# A minibinder on a Campylobacter phage-related protein

The binder covers a surface made mostly of loops on its target, a phage-related protein from Campylobacter. A stretch rich in proline and valine runs through the site, flanked by other loops that mix nonpolar and polar side chains. The binder, 64 residues long, meets it with helices 2 and 3 and the loop between them. All structures and shifts in binding described here come from computation, not experiment.

Target sequence: MNTYPSYPPIVVGSSRTLRNPTHRSSSDGGYTITRKKWTKPKSSYSLNYPALNAEQFKILRDFFVENQGQAFKFRYPLEDETKICVFSMDDLKADDNMQNHCAVKVEIVEI

Starting binder: SYHYLYPMTKKELVEILIELAEKFENKNFRRLLLYSADYFKDNKIALIAYYIAFKEEYDELQNQ

Computed backbone of the complex, before any changes:
């Protein structure tokens, strides 16, 4: 199991979302029963990289290509806990917003 | 309002990032900002972008 790159570092404006694991379950007979599960909430992370050069973007691109569809270890820099995550996006986009630099947003979720 | 950052040298930008990091009470914010300053020391555009983002977070925390 690979570890999500600790460099390049994200900017502090990245976000994390604590998901309430409310699930709709169907019972036999077609009724939907909704209740809060007793499982620990799962996190979602939106990671922002506002100004990467080509070498820095390559680190993220290579990891994305190798680990798309696979679990990896991730620690959000402002948290102490390492979590098991997957990419929650299908595409990696680099916005070429400045000469020789790109902005990148990465979306991952805890499984 | 951040136009004063653009004439600064990379060395000066690293210094103000370190100064900003020391203002954060949270150790993870300080570590992240110090690591970013060292990692991006040769990338002026990133230094400016990281300063702006962390400065806005600091100011927001002061208003809580």
């Amino acid at each position: 199991m690979n570890t999500y790159p600790s460099y390049p570092p994200i900017v502090v404006g990245s976000s994390r979302t604590l998901r309430n694991p409310t699930h709709r379950s169907s019972s036999d007979g077609g009724y939907t029963i909704t209740r809060k599960k007793w499982t620990k909430p799962k996190s979602s992370y939106s990671l922002n990289y506002p100004a990467l050069n080509a070498e820095q973007f390559k680190i993220l691109r290579d990891f994305f290509v190798e680990n798309q569809g696979q679990a990896f270890k991730f620690r959000y820099p402002l948290e102490d806990e390492t979590k098991i995550c997957v990419f929650s996006m299908d595409d990696l986009k680099a916005d070429d917003n400045m000469q020789n630099h790109c902005a990148v947003k990465v979306e991952i979720v805890e499984i | 309002s951040y136009h004063y950052l653009y004439p600064m040298t990379k060395k000066e930008l690293v210094e103000i990032l370190i100064e900003l990091a020391e203002k954060f009470e949270n150790k993870n914010f300080r570590r992240l900002l110090l690591y970013s300053a060292d990692y991006f020391k040769d990338n002026k555009i990133a230094l400016i972008a990281y300063y702006i983002a962390f400065k806005e977070e600091y100011d927001e925390l002061q208003n809580q």

Each variant is made from, and compared with, the best design so far, called the incumbent.

## The middle of the site and its flanks

What does Phe40Trp, on binder helix 2, do to the starting design?

It comes out behind in the prediction. Phe40 rests against target Pro9, Leu52 and Gln56, whereas the variant cannot be placed reliably. The larger indole ring may not fit among those residues.

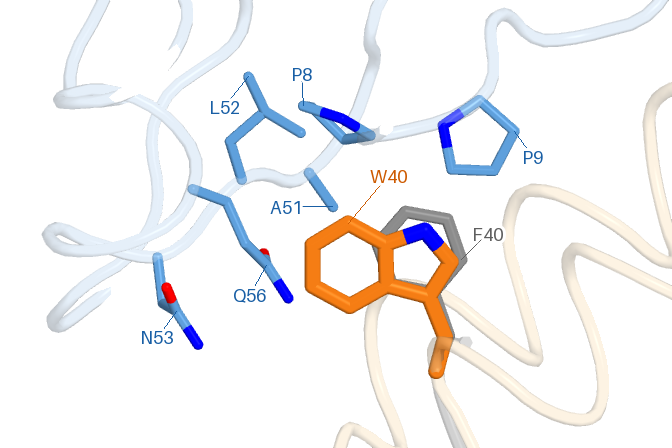
Phe40Trp is overlaid on the incumbent's pose, with the old side chain gray, the new one orange, and target residues including Pro9, Leu52 and Gln56 blue. Here and below, any dashes link polar atoms that lie close in one sampled model; the description keeps to bonds found in a majority of the models.

How does Asn28Lys fare at the other end of that helix?

The variant ranks worse. Asn28 touches target Leu78 and hydrogen-bonds to its backbone. Losing that bond could matter in this design, but the variant's pose is too uncertain to show what lysine does instead.

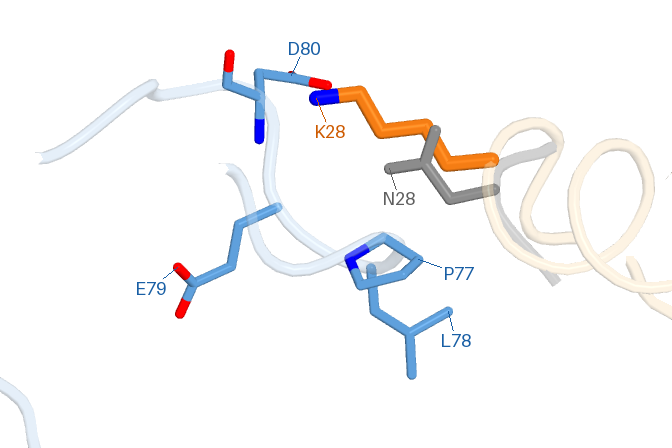
Asn28Lys is overlaid on the incumbent's pose near target Leu78 and Asp80.

On binder helix 3, what follows from Ile45Leu?

This change is expected to hurt. Ile45 lies against target Met98 and His101, and with leucine no dependable pose emerges. The two side chains are the same size, so the position of the branch may matter.

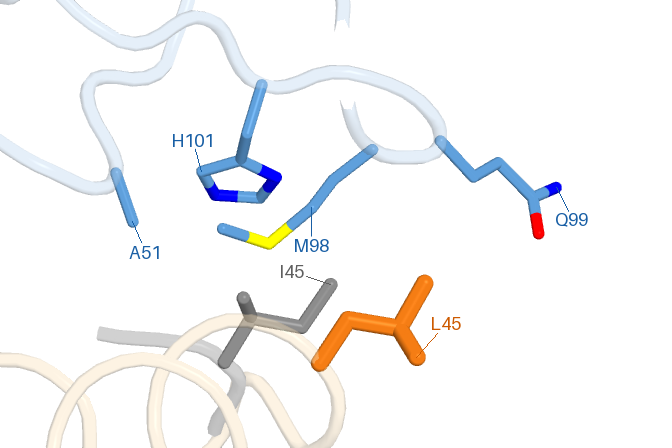
Ile45Leu is shown with target Met98 and His101.

And Ile45Phe, at the same position?

It also ranks worse, with no trustworthy placement. A rigid aromatic ring is plausibly too bulky for the space isoleucine occupies beside target Met98 and His101.

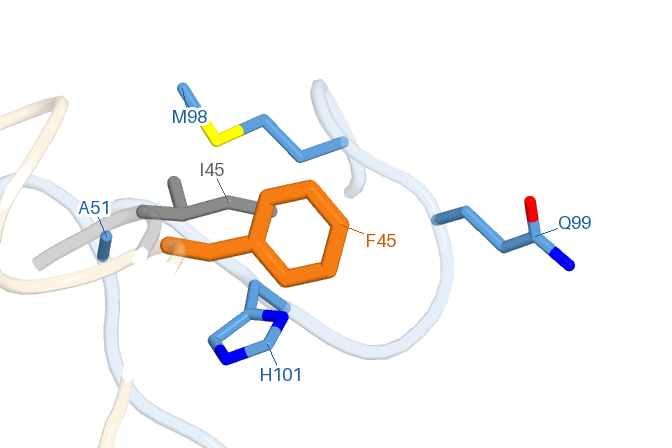
Ile45Phe appears beside target Met98, Gln99 and His101.

Back on helix 2, how does Asn28Leu compare?

The prediction puts it behind. Leucine's side chain cannot reproduce asparagine's hydrogen bond to the backbone of target Leu78, and the modelled complex is too doubtful to reveal any packing gained in exchange.

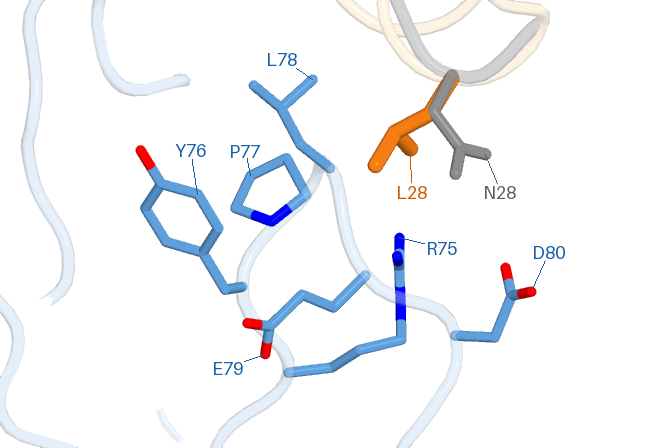
Asn28Leu is superimposed on the incumbent's pose beside target Arg75 through Asp80.

What is the effect of Ser36Phe, partway along helix 2?

It is expected to hurt. Ser36 only grazes target Pro9 and Ile10, and the variant finds no convincing pose. A light contact need not mean a large cavity, and the ring may crowd the target loop.

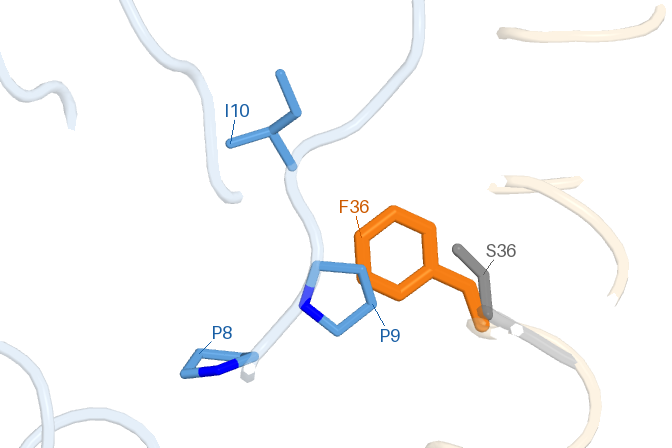
Ser36Phe is overlaid on the incumbent's pose near target Pro8, Pro9 and Ile10.

## Helix 3 and the target's valines

Where does Tyr50Ile rank?

It ranks worse than the incumbent. Binder Tyr50 hydrogen-bonds to the backbone of target Pro9 and contacts Pro9, Ile10, Val11 and Pro50. Isoleucine has neither the hydroxyl nor the reach, which may explain why the variant's placement is uncertain.

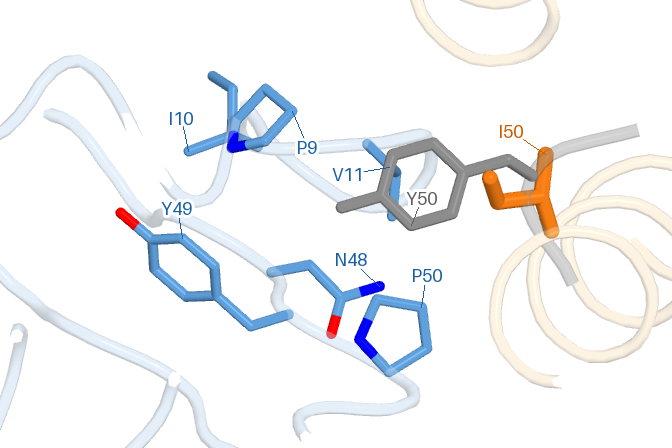
Tyr50Ile is shown among target Pro9, Ile10, Val11 and Pro50.

One turn further on, what comes of Phe54Met?

The variant comes out behind in the prediction. Binder Phe54 covers target Val11 and Val12, while methionine yields no reliable complex. A flat, rigid ring probably covers these valines better than a flexible chain does.

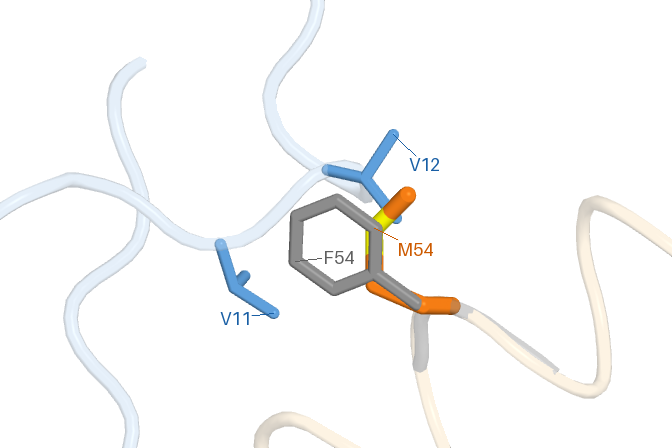
Phe54Met is superimposed on the incumbent's pose beside target Val11 and Val12.

## The rim of the interface

With the starting design still the incumbent, what does Tyr35Val do on helix 2?

It ranks far better and becomes the incumbent. Tyr35 contacts target Tyr7 and Pro9, whereas valine touches only Tyr7. The contacts alone do not explain so large a gain. One possibility is that the bulky tyrosine keeps the rest of the binder from settling onto the target.

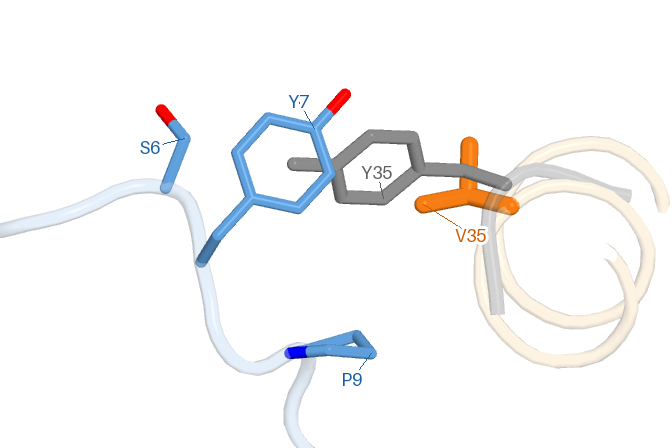
Tyr35Val appears with target Ser6, Tyr7 and Pro9.

What happens when Asn43Asp is added, in the loop between helices 2 and 3?

The change is expected to help, and it is carried forward. Both side chains touch and hydrogen-bond to target His101, but aspartate's negative charge may make it the better partner for histidine. Elsewhere, binder Arg31 no longer lies close to target Arg75, so reduced repulsion could also contribute.

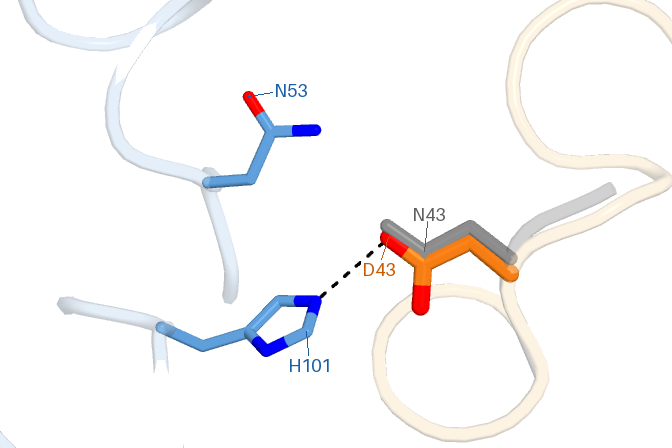
Asn43Asp is shown beside target Asn53 and His101.

How does Asn28Lys fare in a binder that carries Val35 and Asp43?

This time it comes out ahead in the prediction and joins the incumbent. Lysine gives up the backbone hydrogen bond to target Leu78, keeps contact with that residue, and forms a salt bridge with target Asp80. The same change ranks worse in the starting design, which suggests that the trade pays only when the rest of the interface is well seated.

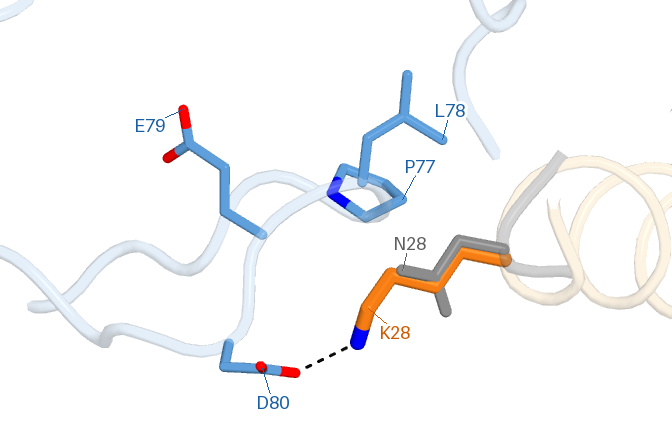
Asn28Lys appears with target Pro77, Leu78, Glu79 and Asp80.

## Around the target's prolines and His101

With Lys28, Val35 and Asp43 in the binder, what does Ser36Leu do?

It ranks worse. Serine merely brushes target Pro9, while leucine sits firmly against it, so added contact is no guarantee of a better prediction. Since phenylalanine also falls behind here, a small side chain probably lets helix 2 lie more comfortably on the target.

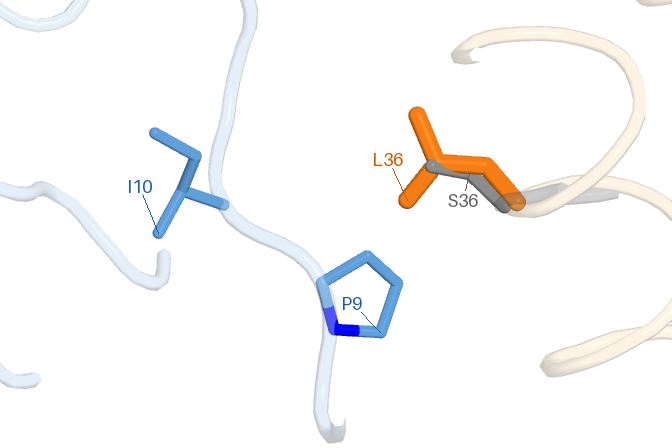
Ser36Leu is shown next to target Pro9 and Ile10.

How does Ile45Val compare, on helix 3?

The two come out about level in the prediction, and the incumbent keeps isoleucine. Either residue rests on target His101. Both branch at the beta carbon, unlike leucine and phenylalanine, so shape may count for more than size, although those two are tested in a different background.

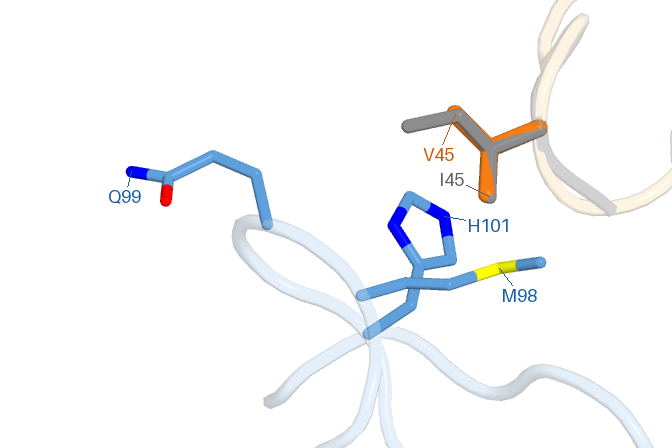
Ile45Val appears near target Met98, Gln99 and His101.

What follows from Tyr39Ser, on helix 2?

This change is expected to hurt. Tyrosine spans target Tyr7, Pro8, Pro9 and Gln56, while serine reaches only Tyr7 and Pro9. Aromatic rings pack well against proline, and losing that broad cover is the likely cost.

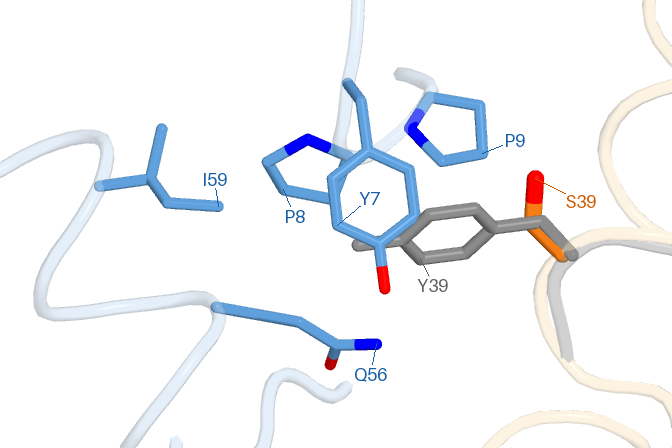
Tyr39Ser is shown with target Tyr7, Pro8, Pro9 and Gln56.

Where does Tyr50Thr, on helix 3, leave the design?

The variant falls behind in the prediction. Tyrosine's hydrogen bond to the backbone of target Pro9 and its contact with Pro50 disappear, and threonine scarcely reaches Val11. Binder Leu32 also loses touch with target Val12. Threonine has a hydroxyl and isoleucine is nonpolar, yet neither substitutes, which points to a need for tyrosine's length.

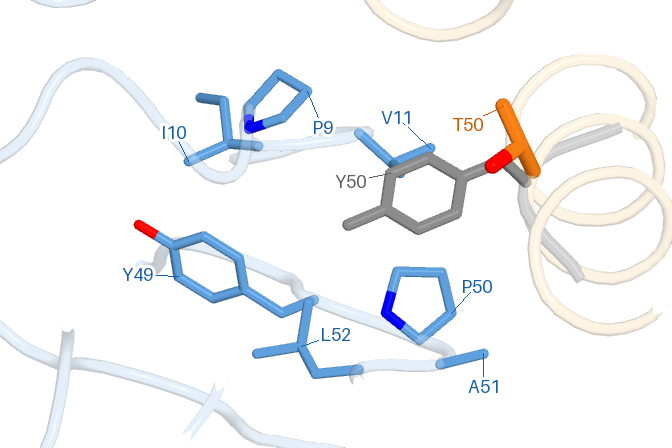
Tyr50Thr appears among target Pro9, Val11 and Pro50.

What does Asp43Thr do in the binder's connecting loop?

It ranks far worse, so aspartate stays. Asp43 hydrogen-bonds to target His101, whereas the threonine variant cannot be positioned with any certainty. Asparagine and aspartate both make that bond, suggesting that threonine's shorter, branched side chain misses the histidine or distorts the loop.

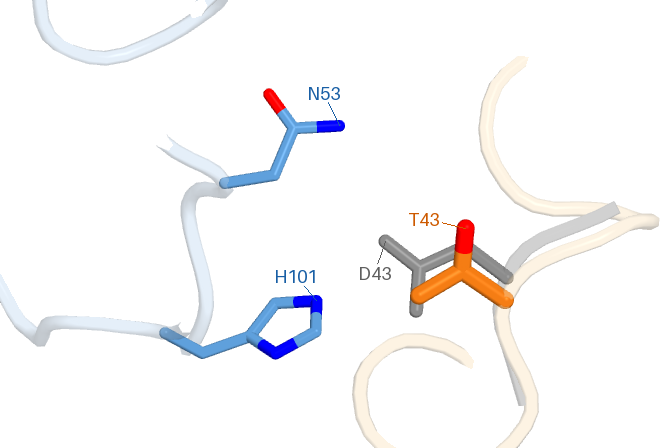
Asp43Thr is shown beside target Asn53 and His101.

## The interface as a whole

The best design combines Asn28Lys, Tyr35Val and Asn43Asp. It ranks far better than the start, and its interface is predicted with confidence.

Its sequence is: SYHYLYPMTKKELVEILIELAEKFENKKFRRLLLVSADYFKDDKIALIAYYIAFKEEYDELQNQ

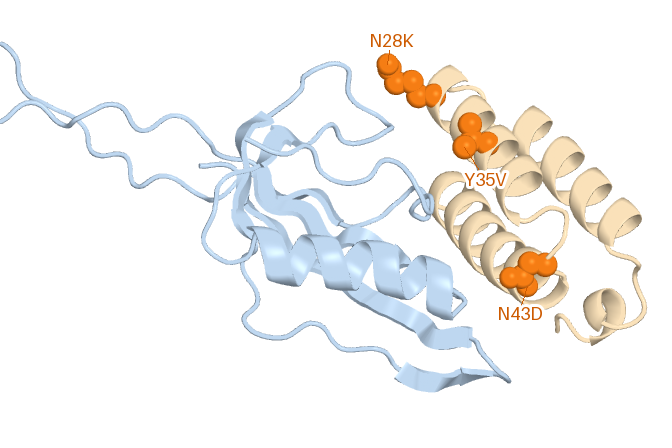
The whole complex shows the target in pale blue and the binder in pale orange, with side chains that differ from the start as orange spheres.

The predictions favor a binder that covers the target's proline and valine stretch with aromatic rings: Tyr39 and Phe40 around target Pro9, Tyr50 reaching that proline's backbone, and Phe54 over target Val11 and Val12. Binder Phe29, Leu32, Ala49, Ala53 and Glu57 add modelled contacts, though no variant tests them.

At the flanks, the predictions favor aspartate at binder position 43 and isoleucine or valine at 45, both facing target His101. Lysine at binder position 28, paired with target Asp80, is favored once Val35 and Asp43 are present.

The choices to avoid, by the same predictions, are bulky side chains at binder positions 35 and 36, tryptophan at 40, threonine at 43, leucine or phenylalanine at 45, leucine at 28, and removal of the rings at 39, 50 or 54.